Mutating a nanobody against a Clostridium DUF370 protein

The starting design was a 120-residue nanobody set against a helix and the neighbouring strands of a DUF370 domain-containing protein from Clostridium.

Target sequence: MSKFLNIGSDNYISVNKVVVITQPSSAPIKRIIQKTKGNELIDCTKGRKMLSVIFTKDNKVILSPVNKQTLNKRLECLKNKL

Starting nanobody: QVQLVETGGGLVQAGGSLRLSCAASGNTSNIDVMGWFRQAPGKQRELVAAIDRDGSTDYADSVKGRFTISRDNTKGSVYLQMNSLKPEDTAVYYCAAYFVSRGRPATFYWGRGTQVTVSS

In silico complex, binder last:
């Protein structure tokens, strides 16, 4: 049974697909965002400030308006529930 | 297709040093960004350091001043010099590479990881 992470504004991603959550503040990470094209880049900011970047097992780069610390806390809670 | 192989992990006392190495198979001209990530038991994987083709870097706040990332663009290798190691640095360390080529989607490749254990 898959659990889902709320990444803001009613956008959800399967917990099992998340590899890492990071910030869009440095040149290497901004370069990844700029070079990711087409269907591989999923912008879930909906006009809000981009606060985190999510890398997935299926090679997606997802942009979220929720900060890294909040997403990691939510993810930890979902993985620890019975 | 492409494989990343990490070496250099092990057991070290607090205050000690380790140097991690990662080599990519295949054509190194397509590697745009390389980096090191880590995952401690029960924790989410986190970015440790990244370096792009132009030499720009990113470091996690917890490792700034202690860790140094470098790359050899000719070999397609990335290195992490880890100094002043703390028990909190204990984790599996993963190499990652972001490949950009014409006519194909840009792709992340991940290594299998190498264990780093820092004893107090």
């Amino acid at each position: 049974m898959s659990k889902f992470l709320n990444i803001g504004s009613d956008n959800y991603i399967s917990v099992n697909k998340v590899v890492v959550i990071t910030q869009p503040s440095s040149a290497p990470i901004k370069r990844i965002i700029q070079k990711t094209k087409g269907n591989e880049l999923i912008d879930c900011t909906k006009g809000r400030k981009m606060l985190s970047v999510i890398f997935t097992k299926d090679n997606k780069v997802i942009l979220s308006p929720v900060n890294k610390q909040t997403l990691n806390k939510r993810l930890e809670c979902l993985k620890n529930k019975l | 297709q492409v494989q990343l192989v990490e070496t250099g992990g092990g057991l070290v006392q607090a205050g000690g040093s380790l140097r991690l190495s990662c080599a990519a198979s295949g054509n190194t001209s397509n590697i745009d960004v390389m980096g090191w990530f880590r995952q401690a038991p029960g924790k989410q994987r986190e970015l440790v350091a990244a370096i792009d083709r132009d030499g720009s870097t990113d470091y996690a706040d917890s490792v700034k001043g202690r860790f140094t990332i470098s790359r050899d663009n000719t070999k397609g290798s990335v290195y992490l010099q880890m100094n002043s190691l703390k028990p909190e640095d204990t984790a599996v360390y993963y190499c990652a590479a972001y490949f950009v080529s014409r006519g194909r989607p840009a792709t992340f490749y991940w290594g299998r990881g190498t264990q780093v254990t820092v004893s107090s």

Numbering runs sequentially along each chain, without an antibody scheme. The binder's CDR1 and CDR2 met the target helix around P28, R31 and K35. CDR3 reached from that helix to target E40, F55 and N59, while the framework lay against target V19, V20, L75 and K79. All structures and binding changes here were computed, not measured. Each candidate added mutations to the incumbent, the best design up to that point.

The first candidate, V33M, S56W and A106K, was predicted to be a far poorer binder than the start. No reliable pose emerged, so the new contacts are unknown. Binder V33 in CDR1 had rested on target I32, and since all three side chains grew, crowding is a possible cause.

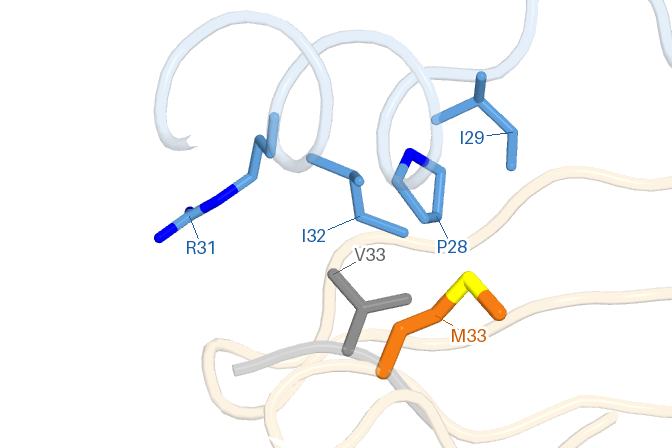
V33M beside target P28, I29, R31 and I32, with the old side chain gray, the new one orange and the target blue. Dashes in these pictures mark polar contacts in a single prediction; some don't hold up in repeat predictions, and the text doesn't count them.

Introducing S56N and R102P raised predicted binding. In CDR2, serine had only grazed target A27 and P28, whereas the longer asparagine settled against A27. Binder R53 also came to rest on target R31. Neither residue at CDR3 position 102 held a steady contact, though proline may have stiffened the loop. The pair was carried forward in the new incumbent.

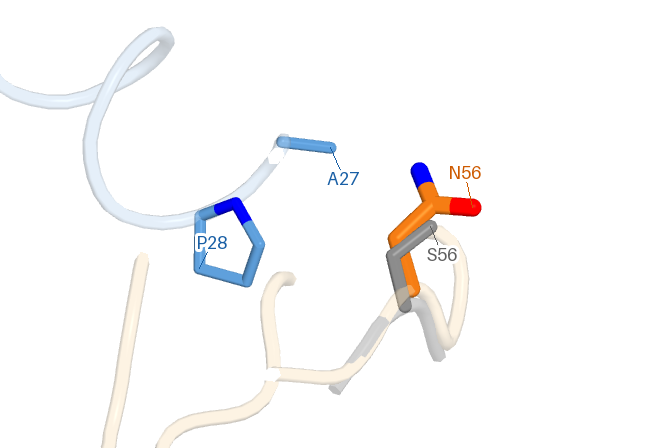
S56N beside target A27 and P28.

Bearing D32N, I51L and D58H, the nanobody was expected to bind much less strongly. Neutral N32 traded the salt bridge to target R31 for a hydrogen bond, and binder A106 lost its backbone bond to target N59. In CDR2, L51 stayed marginal and H58 kept the aspartate's contacts with target S26 and P28, making the lost charge pair one plausible cause.

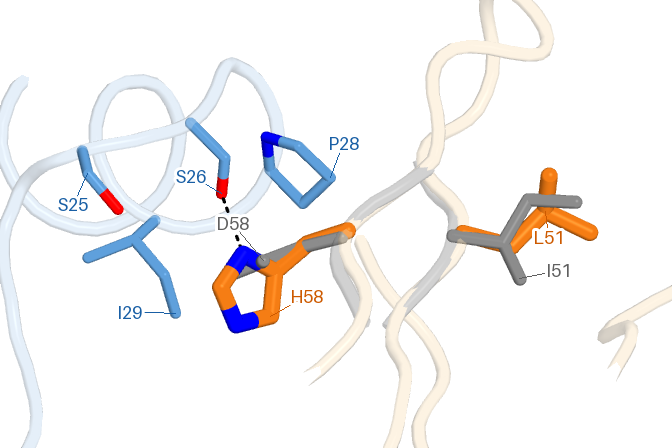
D58H and I51L near target S25, S26, P28 and I29.

Against the incumbent, D58E with Y98T gave a far poorer predicted binder, with no trustworthy pose. Binder Y98 in CDR3 had lain on target I32 and K35 and hydrogen-bonded to T36, a reach threonine probably could not match. Lengthening the binder's D58 may also have disturbed its bond to target S26.

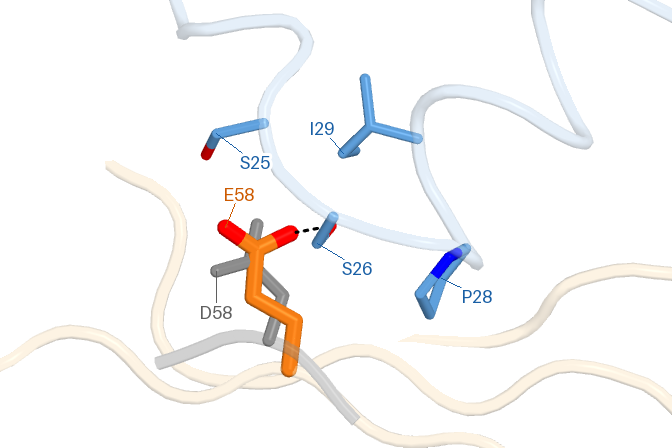
D58E near target S25, S26, P28 and I29.

Introducing D32Q and F108Y lowered computed binding. Glutamine hydrogen-bonded to target R31 but could not form the salt bridge. The CDR3 tyrosine stayed on target F55 and bonded to the backbone of T56 and K60, but gave up the phenylalanine's contact with I32 and its backbone bond to N59. The new polar contacts apparently did not repay those losses.

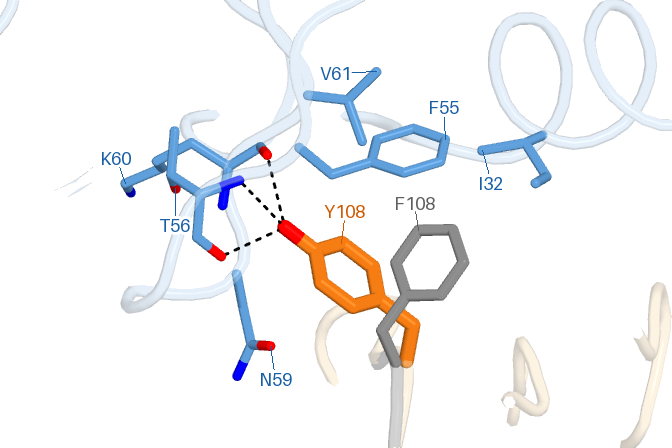
F108Y among target I32, F55, T56, N59, K60 and V61.

With D52M and T57L in CDR2, modelled binding was much weaker. Methionine kept the aspartate's contacts with target P28 and R31 and added A27, but removed a negative charge beside that arginine. L57 made no lasting contact. Binder V33 also left target I32, and binder Q44 lost its hydrogen bond to target K79, suggesting a shifted fit.

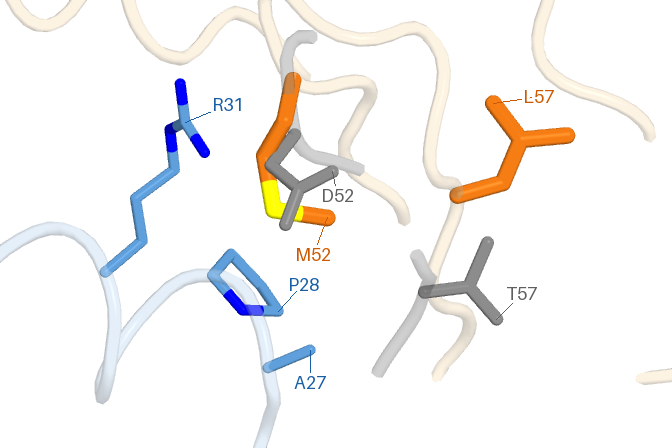
D52M and T57L near target A27, P28 and R31.

T57L with P105F was predicted to make a poorer binder. Position 57 remained peripheral with either side chain. In CDR3, proline had sat against target E40, whereas phenylalanine merely brushed K37, and binder T107 lost touch with target N59. A new salt bridge from binder D32 to target K35 did not appear to compensate.

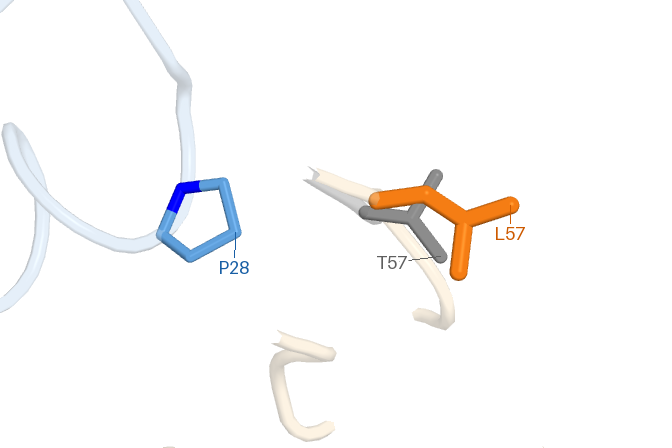
T57L beside target P28.

Introducing A50G, R53K and P105S cut predicted binding sharply. Glycine removed the methyl group that had rested on target P28, and lysine kept a positive charge next to target R31. Serine gained a hydrogen bond to target E40, but may have loosened a loop that proline had restrained.

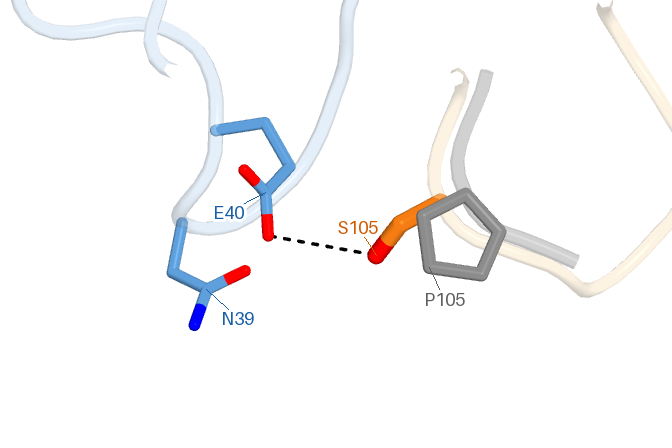
P105S beside target N39 and E40.

Carrying D32S and P105R, the nanobody was computed to bind less strongly. R105 formed a salt bridge with target E40 and bonded to the backbone of the target's D58. The short, neutral S32, however, lost the bridge to target R31 and hardly reached it, which may have outweighed those gains.

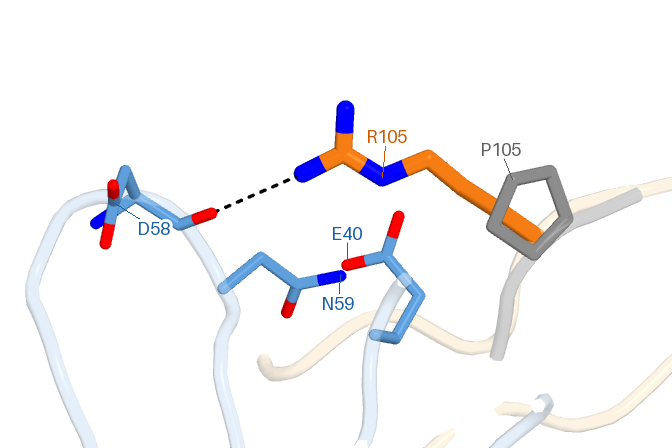
P105R with target E40, D58 and N59.

D54E and D58N left a far poorer predicted binder than the incumbent. E54 kept the salt bridge from CDR2 to target R31, and N58 kept the contacts with target S26 and P28. Only binder R53's contact with target R31 disappeared, so the contacts do not explain a drop this large.

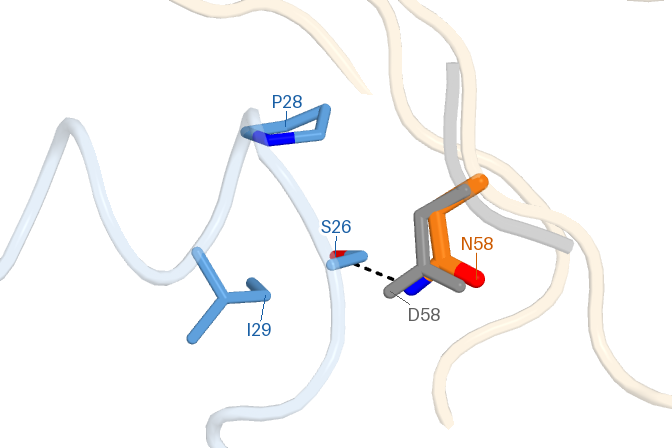
D58N beside target S26, P28 and I29.

Introducing A106L and F108L greatly lowered expected binding. L106 lay against target T36, while L108 retained F55 but not I32. Both positions lost their backbone hydrogen bonds to target N59, suggesting that this stretch of CDR3 had been displaced.

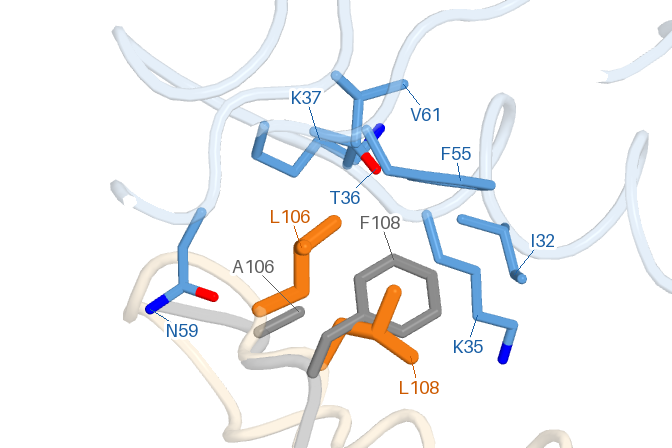
A106L and F108L among target I32, K35, T36, K37, F55, N59 and V61.

Bearing D32E, R53I and F108L, the nanobody was predicted to bind more strongly. The longer E32 formed salt bridges with both target R31 and K35. Isoleucine scarcely touched R31 but removed a like charge beside it, and binder D52 gained a bridge to that arginine. With A106 in place, L108 kept both target F55 and the backbone bond to N59. Better charge matching is a likely explanation, though no mutation was isolated. All three entered the incumbent.

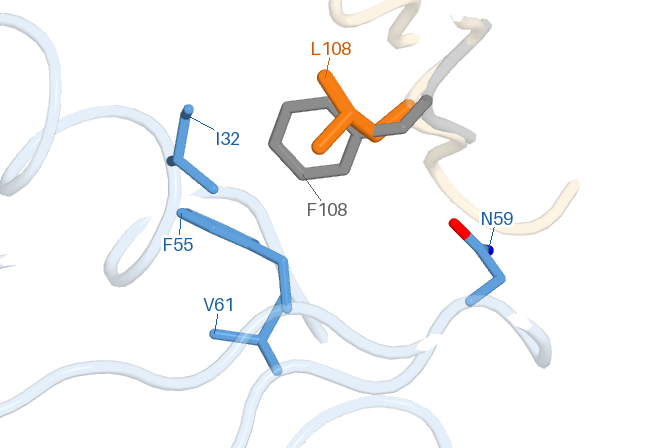
F108L among target I32, F55, N59 and V61.

Against that incumbent, D54E with Y98H made a better predicted binder. E54 preserved the salt bridge to target R31, although binder D52 lost its own. Histidine kept a ring against target I32 and K35 without the tyrosine's hydrogen bonds, and binder E32 packed against target K35. These contacts do not clearly account for the gain, but suggest that the hydroxyl was dispensable. Both mutations were kept.

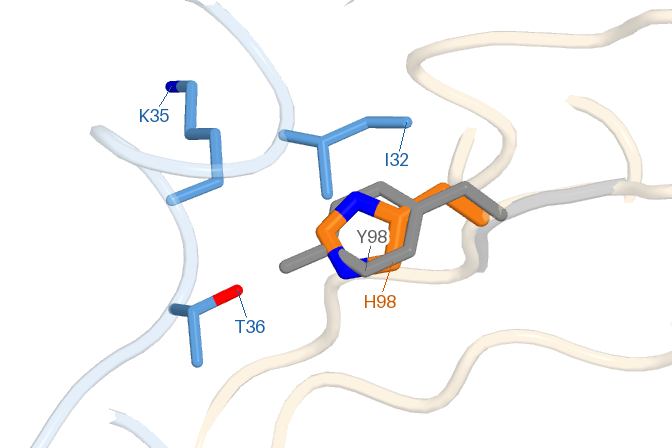
Y98H beside target I32, K35 and T36.

Introducing A106L and T107H reduced modelled binding steeply. H107 exchanged threonine's contact with target N59 for K37 and E40. L106 touched N59, but the backbone bonds from binder positions 106 and 108 vanished again, strengthening the suspicion that bulk at 106 disturbs the loop.

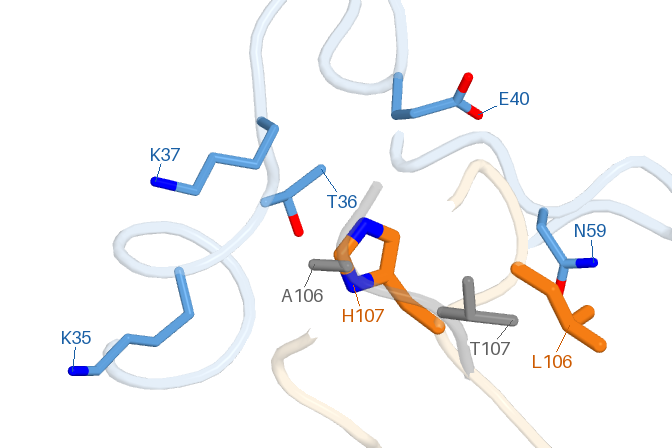
T107H and A106L near target K35, T36, K37, E40 and N59.

With V33Y, A50W and H98V, predicted binding was far weaker and the pose could not be trusted. Binder V33 and A50 had both fitted against target P28, where large aromatics probably had no room. Valine at 98 also removed the ring that had covered target I32 and K35.

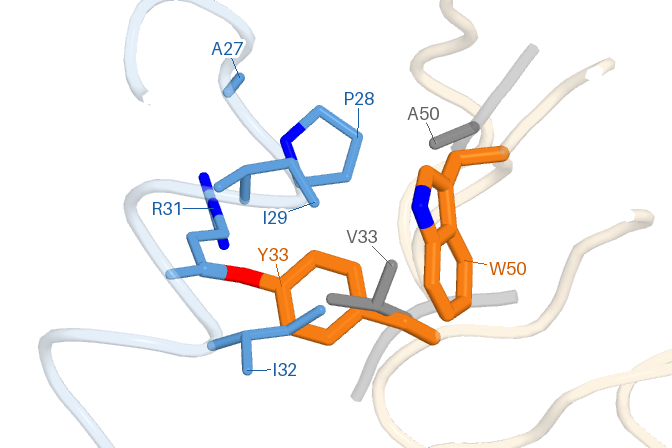
V33Y and A50W near target A27, P28, I29, R31 and I32.

N56Q, T57Y and V100D were predicted to leave a much poorer binder. Q56 still met target A27, Y57 stayed marginal, and D100 in CDR3 added a salt bridge to target K35. However, binder D58 lost its hold on target S26 and P28, perhaps because its enlarged neighbours shifted CDR2, and binder E32 stopped packing against target K35.

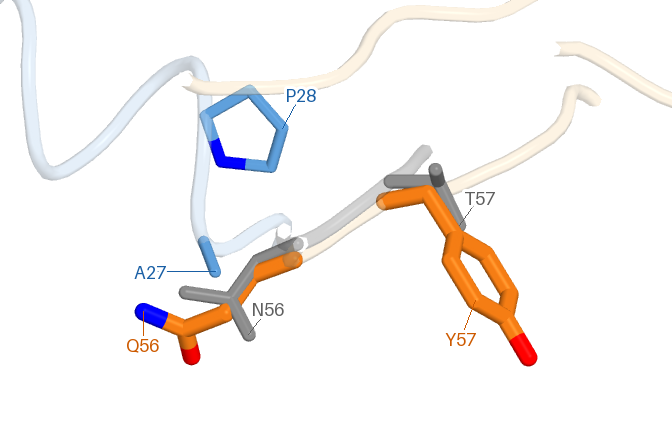
N56Q and T57Y beside target A27 and P28.

Introducing I53K, H98K and L108W lowered computed binding by a wide margin. The lysines brought positive charge toward the basic target helix, and K98 kept target I32 but lost K35. Tryptophan covered target I32 and F55, yet the backbone bonds from binder 106 and 108 to target N59 were gone. Repulsion and crowding may both have contributed.

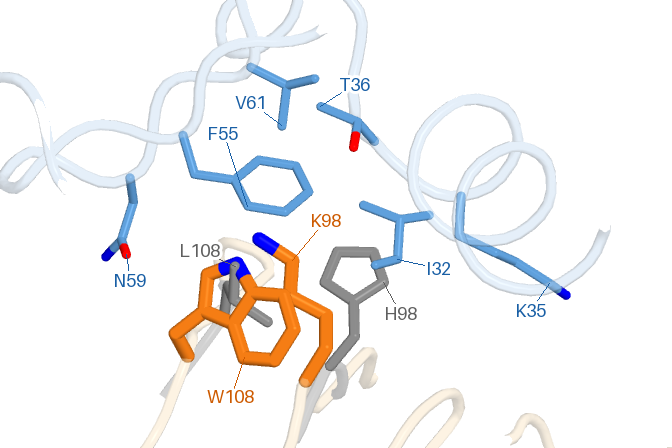
L108W and H98K among target I32, K35, T36, F55, N59 and V61.

The best design overall therefore carried D32E, R53I, D54E, S56N, Y98H, R102P and F108L. It was predicted to bind far better than the start, with a confidently modelled interface.

Final nanobody: QVQLVETGGGLVQAGGSLRLSCAASGNTSNIEVMGWFRQAPGKQRELVAAIDIEGNTDYADSVKGRFTISRDNTKGSVYLQMNSLKPEDTAVYYCAAHFVSPGRPATLYWGRGTQVTVSS

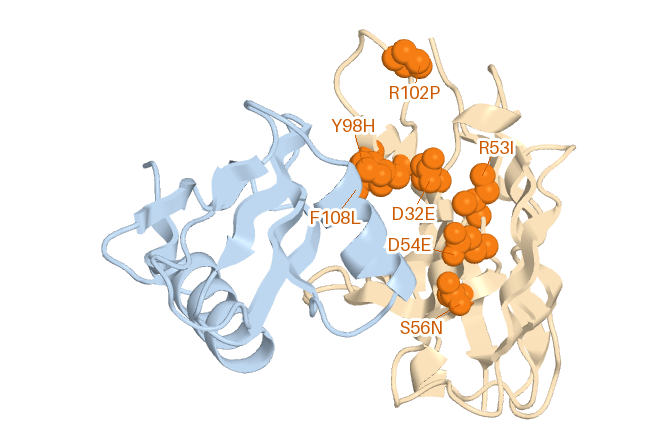
The final complex, with the target pale blue, the binder pale orange and side chains that differ from the start as orange spheres.

Because mutations always came in groups, the preferences at single positions are inferences. The predictions favor acids facing the target's R31 and K35: glutamate at binder 32 and 54, aspartate at 52, and no positive charge at 53. Around target S26 to I32, they favor compact residues at binder 33 and 50, asparagine at 56 and aspartate at 58. In CDR3, they favor a ring at 98 over target I32 and K35, valine at 100, proline at 105 against target E40, and a moderate hydrophobic residue at 108 on target F55. Alanine at 106 appears to help preserve the backbone bonds to target N59. The framework contacts from binder F37, Q44, R45 and W110 persisted in the final design, but those residues were never varied.

The changes to avoid, on these predictions, are neutralizing binder 32, adding bulk at 33, 50, 57 or 106, and gaining a new salt bridge or hydrogen bond at the expense of the existing fit.